# Tuning a minibinder against a DUF4237 protein, one swap at a time

The target is a DUF4237 domain-containing protein from Eubacteriales, possibly a single domain of it: MLGRLLSGKAIGTDELVVRDTKFLDADENIDWEKWAPNGGRVPGTIKENQTIPAGTIIDRYGSQWGKYTSPAGVPYEQRALPYIENPNAYHKYEVLKPIDNVTISEIAPAFEQVGAGIQYELPNNIKKLKELDYIKEIK

The starting design is a minibinder of 66 residues: MSIPERDILDESVERFKHVMEKVGLDGLEEAFKITKKAMKNLSKKGKKIFLEEAMKFLKKLAKELQ

The site is built largely from loops. The target offers aromatic surfaces at W32, W65 and Y68, aliphatic ones at L16, L81 and I107, charges at D14 and R60, and accessible backbone at G39. The binder meets it mainly with its first helix, while the second helix lies near target L16.

All structures and binding changes here are computed rather than measured, and reflect how a structure prediction model rates each variant's interface. Each swap is made in the current lead, meaning the best binder design so far.

## E11D

Problem: Does E11D render the binder less effective at binding the target?

Solution: Yes, it is predicted to be far less effective. Binder E11, in the first helix, hydrogen-bonds to target S63 and rests against target W65. Aspartate keeps the charge but is one methylene shorter, and the model can no longer place the binder with confidence. Reach seems to matter here. The starting design remains the current lead.

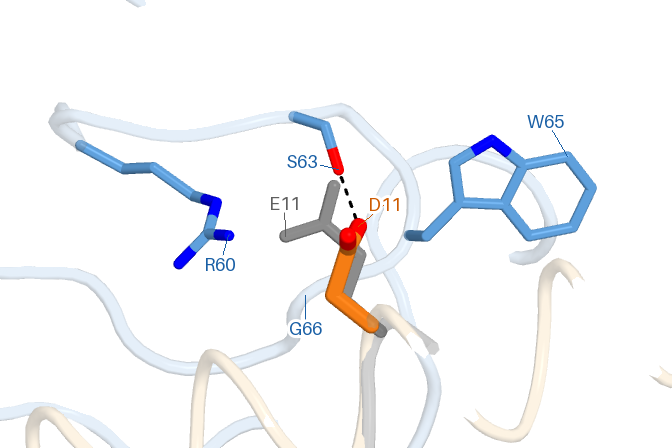
E11D, with the old side chain in gray, the new one in orange and target R60, S63, W65 and G66 in blue. The close-ups each come from a single predicted structure, whose polar contacts are dashed; the description keeps to bonds found in a majority of the models.

## I3F

Problem: Is this binder improved by I3F?

Solution: It appears so: predicted binding is better. Binder I3, at the start of the first helix, forms a backbone-to-backbone hydrogen bond with target G39 and touches target R41, Y68 and Q119. Phenylalanine keeps all of this except R41, and adds target G40 and I107, so its flat ring probably fills the space more fully. Elsewhere, binder S2 meets target G39, binder E14 meets target W65, and binder R15 forms a salt bridge with target D14. I3F is carried forward.

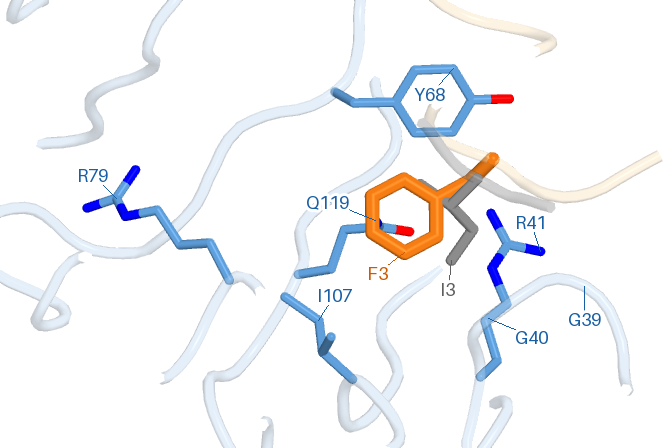
I3F among target G39, G40, R41, Y68, I107 and Q119.

## N41Q

Problem: Can the N41Q variant out-bind the current lead?

Solution: No, it falls short in the prediction. Binder N41, in the second helix, leans on target L16 and has a backbone hydrogen bond to target W32. Glutamine keeps only the bond. Binder I8 also leaves target L16, and binder R15 and K37 lose their links to target D14. The longer amide may unsettle this whole patch, and N41 stays.

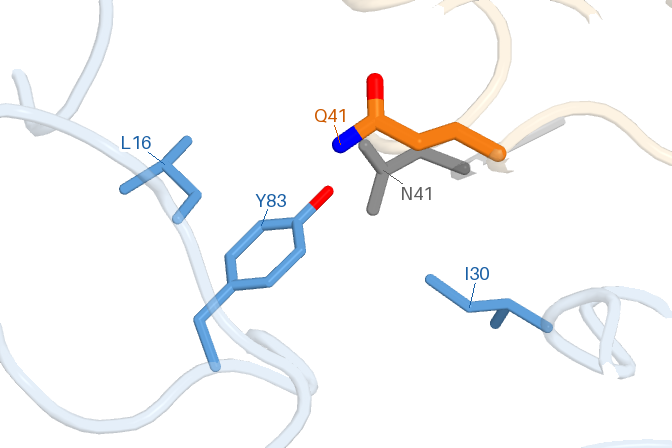
N41Q beside target L16, I30 and Y83.

## F3K

Problem: Is binding to the target worse or better with F3K?

Solution: Far worse, as modelled. Lysine replaces the ring lying against target Y68 and I107 with a flexible, charged chain, and no reliable bound arrangement emerges. Putting a charge against these largely nonpolar side chains is likely costly. The current lead keeps F3.

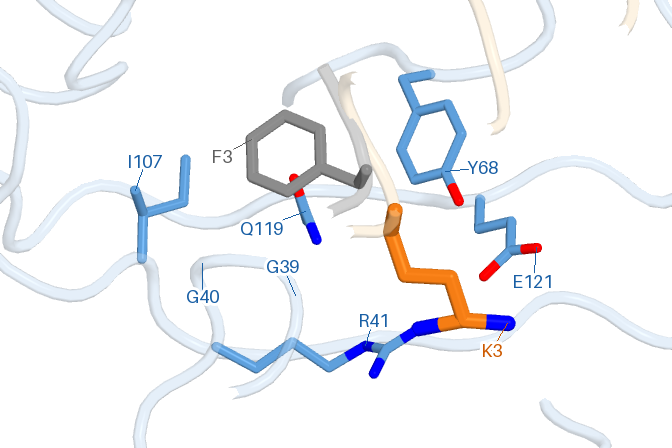
F3K with target G39, R41, Y68, I107, Q119 and E121.

## E11L

Problem: Does E11L compromise recognition of the target?

Solution: Yes, predicted recognition is severely compromised. Leucine could in principle lie against target W65, but its side chain cannot supply glutamate's hydrogen bond to target S63. It also removes a negative charge from near the acidic target D14, yet the binder's placement becomes uncertain. The position appears to need a polar tip, and E11 stays.

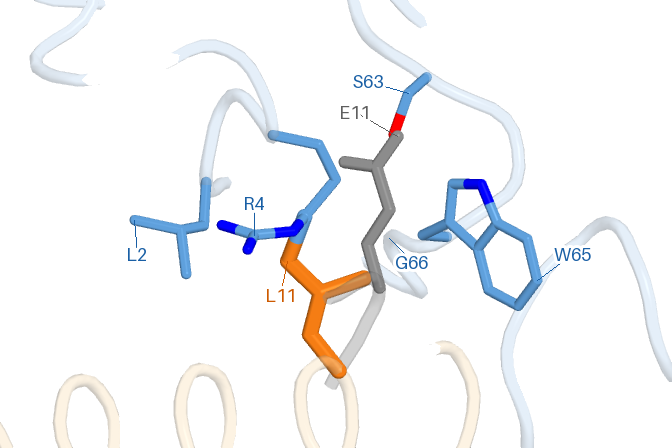
E11L near target S63, W65 and G66.

## F3Q

Problem: What's the verdict on F3Q?

Solution: Unfavourable, with much weaker predicted binding. Glutamine still touches target Y68 and Q119, but gives up target G40 and I107 and the backbone bond to G39. In the second helix, binder K37 and N41 leave target L16, and K37 loses its bond to target D14. The ring may help seat the entire binder, and it is retained.

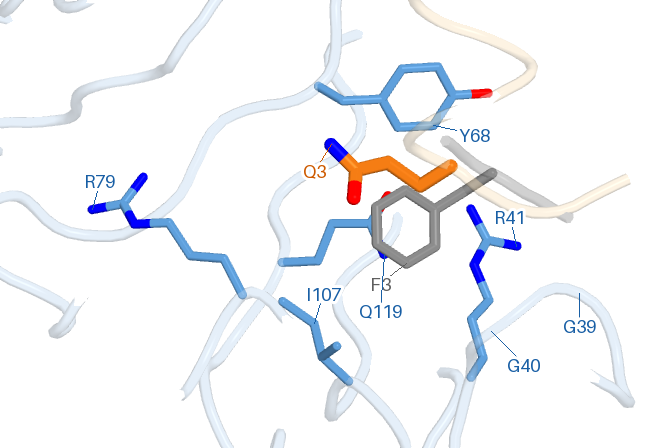
F3Q among target G39, G40, Y68, I107 and Q119.

## F3Y

Problem: Does F3Y render the binder less effective at binding the target?

Solution: Yes, less effective by the model's estimate. Tyrosine preserves phenylalanine's contacts and adds a hydrogen bond to the backbone of target R79, so the contacts alone do not explain the decline. Perhaps stripping water from the hydroxyl costs more than the new bond repays. F3 stays.

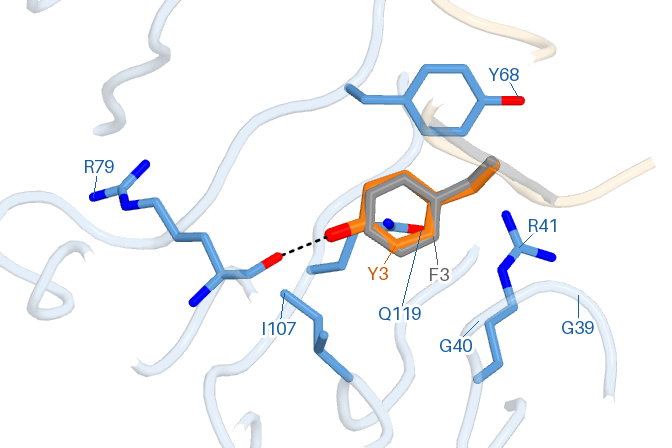
F3Y with target G39, Y68, R79, I107 and Q119.

## M39L

Problem: Is this binder improved by M39L?

Solution: It appears not; predicted binding hardly changes. Binder M39, in the second helix, only grazes target N29, and leucine finds no lasting partner. Binder K37 trades its hydrogen bond to target D14 for simple contact, and both it and binder N41 leave target L16, at no evident cost. Position 39 looks peripheral, and the swap is not kept.

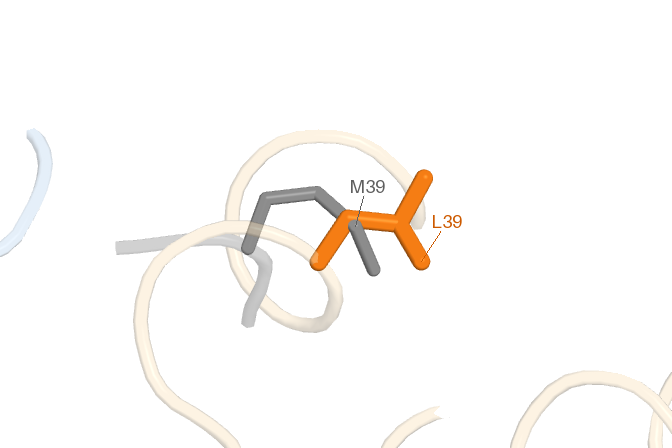
M39L, with no target residue close enough to be drawn.

## I8L

Problem: Can the I8L variant out-bind the current lead?

Solution: No, the prediction is roughly a tie. Binder I8, in the first helix, nestles against target L16, W32 and Y83. Leucine, equally large but differently branched, touches only L16. Meanwhile, binder E11 gains a salt bridge with target R60 and a hydrogen bond to the backbone of target S63, which may offset the lost packing. I8 stays.

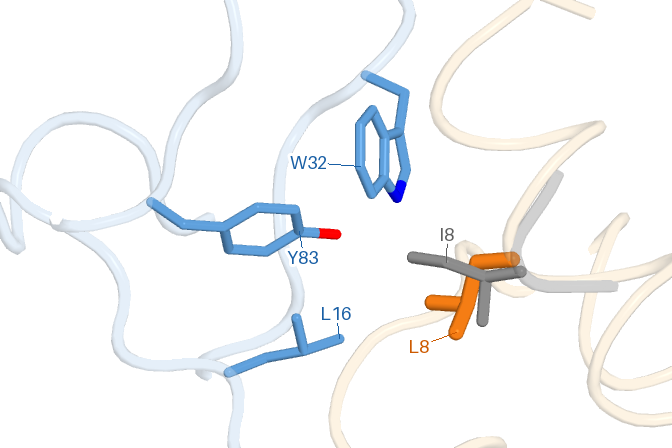
I8L beside target L16, W32 and Y83.

## K40R

Problem: Is binding to the target worse or better with K40R?

Solution: Worse, according to the prediction. Binder K40, in the second helix, just brushes target L16, whereas arginine forms a salt bridge with target E15. However, binder I8 parts from target L16, and binder R15 and K37 lose their bonds to target D14. The new pairing seems to come at the expense of more useful contacts, so K40 remains.

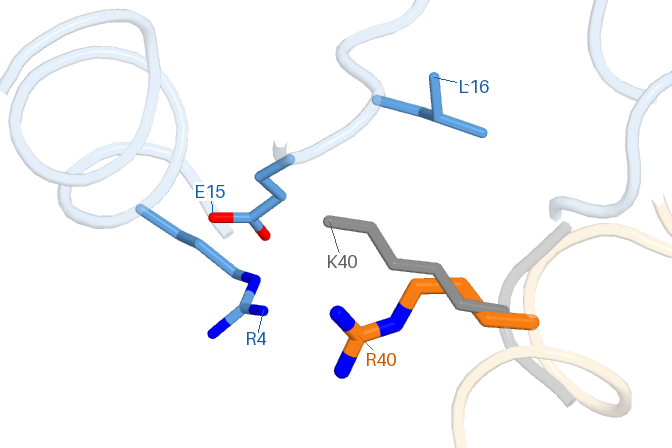
K40R near target R4, E15 and L16.

## F3L

Problem: Does F3L compromise recognition of the target?

Solution: Yes, modelled recognition suffers badly. With leucine in place of the ring that spans target G40, Y68, I107 and Q119, no trustworthy complex is found. Being hydrophobic is apparently not enough. The starting isoleucine did support a bound structure, which suggests that shape matters too, though the contacts do not show how. F3 is kept.

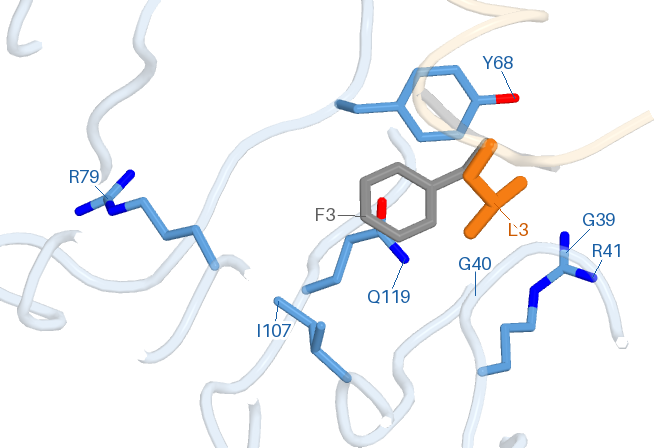
F3L among target G39, G40, Y68, I107 and Q119.

## D7I

Problem: What's the verdict on D7I?

Solution: Unfavourable, with far weaker binding expected. Binder D7, one helical turn from F3, forms a salt bridge with target R60 and touches target Y68. Isoleucine cannot pair with arginine's charge, and the model fails to settle on a binding position. The salt bridge is probably an anchor, and D7 stays.

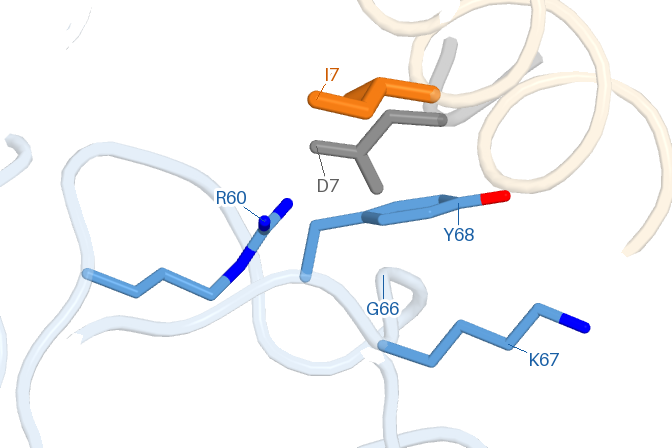
D7I beside target R60, G66, K67 and Y68.

## P4Q

Problem: Does P4Q render the binder less effective at binding the target?

Solution: No, it is predicted to be more effective. Binder P4, early in the first helix, sits against target W32 and L81. Glutamine keeps both contacts and adds a hydrogen bond to the backbone of target A80, which proline has no donor to make. That bond plausibly drives the gain, which comes even though binder R15 and K37 lose their bonds to target D14 and binder N41 leaves target L16. The current lead is now I3F+P4Q.

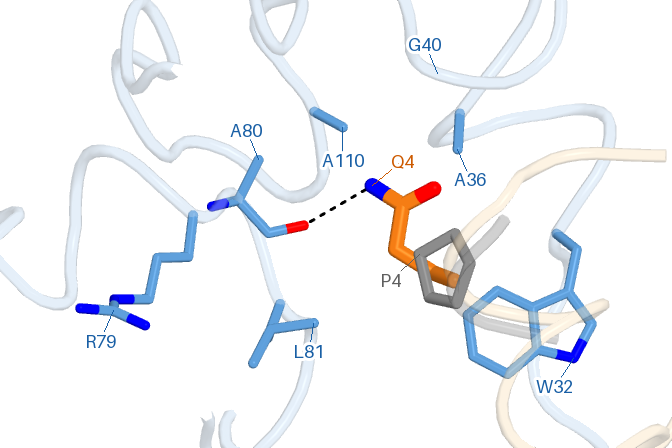
P4Q with target W32, A36, A80 and L81.

## E11Q

Problem: Is this binder improved by E11Q?

Solution: It appears not; computed binding is about the same. In the current lead, binder E11 forms a salt bridge with target R60, hydrogen-bonds to the side chain and backbone of target S63, and touches target W65 and G66. Glutamine keeps these partners, with a hydrogen bond replacing the salt bridge. Set beside aspartate and leucine, this suggests that length and hydrogen bonding matter more here than charge. E11 is retained.

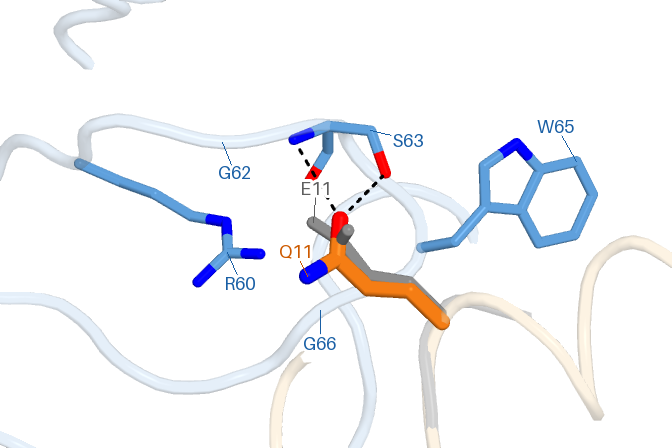
E11Q among target R60, S63, W65 and G66.

## Q4H

Problem: Can the Q4H variant out-bind the current lead?

Solution: No, it is predicted to fall short. Histidine still touches target W32 and L81, still bonds to the backbone of target A80, and even reaches target F111. These contacts do not account for the loss, although a rigid ring may fit less comfortably than a flexible amide. Q4 stays.

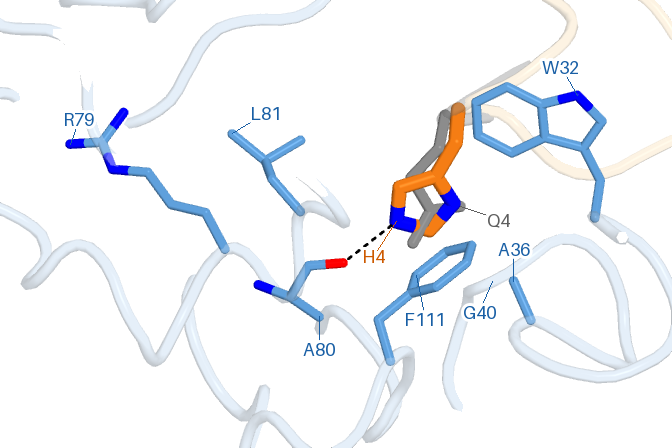
Q4H with target W32, A80, L81 and F111.

## E14I

Problem: Is binding to the target worse or better with E14I?

Solution: Neither; it is essentially unchanged in the model. Binder E14, farther along the first helix, lies against target W65, and isoleucine does the same. An acid and a hydrocarbon serve about equally, so charge seems unimportant to this contact. The swap is not carried forward.

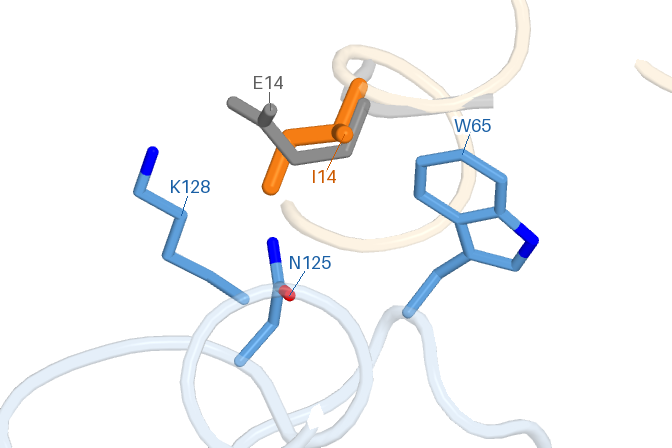
E14I near target W65, N125 and K128.

## K37R

Problem: Does K37R compromise recognition of the target?

Solution: No, predicted recognition improves. Binder K37, in the second helix, rests on target L16. Arginine keeps that contact and hydrogen-bonds to the backbone of target D14, probably helped by the reach and multiple donors of its guanidinium group. Binder R15 regains its salt bridge with target D14, and binder N41 returns to target L16, so the links lost with P4Q are restored. K37R is carried forward.

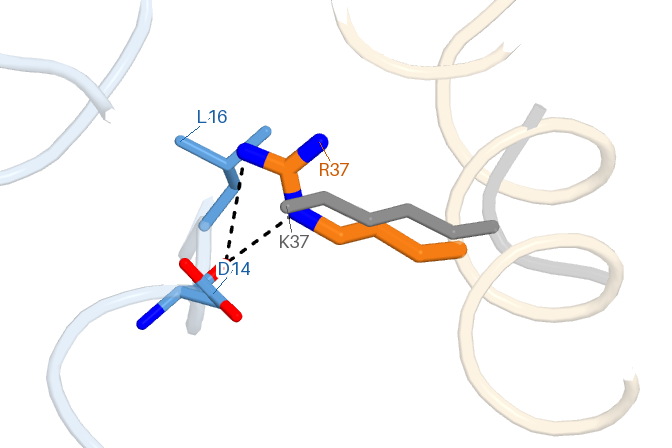
K37R beside target D14 and L16.

## I3F+P4Q+K37R

The best design overall is I3F+P4Q+K37R, which has a confidently modelled interface and is predicted to bind far better than the start.

Its sequence is: MSFQERDILDESVERFKHVMEKVGLDGLEEAFKITKRAMKNLSKKGKKIFLEEAMKFLKKLAKELQ

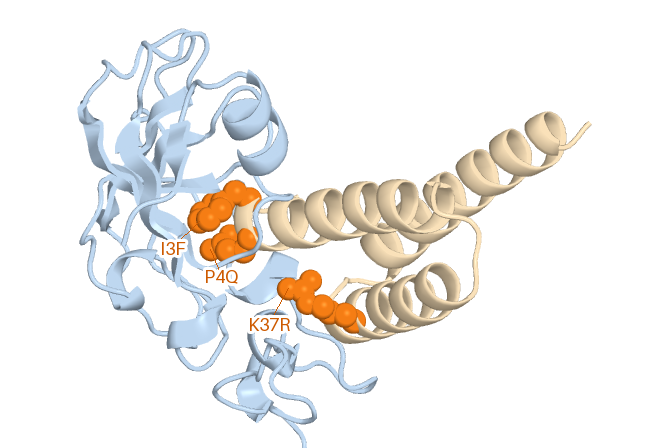
The whole I3F+P4Q+K37R complex, with the target in pale blue, the binder in pale orange and the changed side chains as orange spheres.

## What this target wants from a binder

The predictions favour an interface carried by binder positions 3, 7 and 11, along one face of the first helix. Position 3 does best with phenylalanine against target Y68 and I107. Position 7 suits an aspartate paired with target R60. Position 11 needs a polar side chain long enough to bond with target S63, either glutamate or glutamine.

They also favour glutamine at binder position 4 and arginine at 37, which keep their packing while reaching the target backbone at A80 and D14, respectively. Binder positions 8, 14 and 39 each tolerate the one hydrophobic swap tried.

The modelled results argue most strongly against lysine, glutamine or leucine at binder position 3, isoleucine at 7, and aspartate or leucine at 11. N41Q, F3Y, Q4H and K40R are also best avoided. The last three each add a contact yet weaken predicted binding, so a new interaction needs to be judged together with the fit of the whole interface.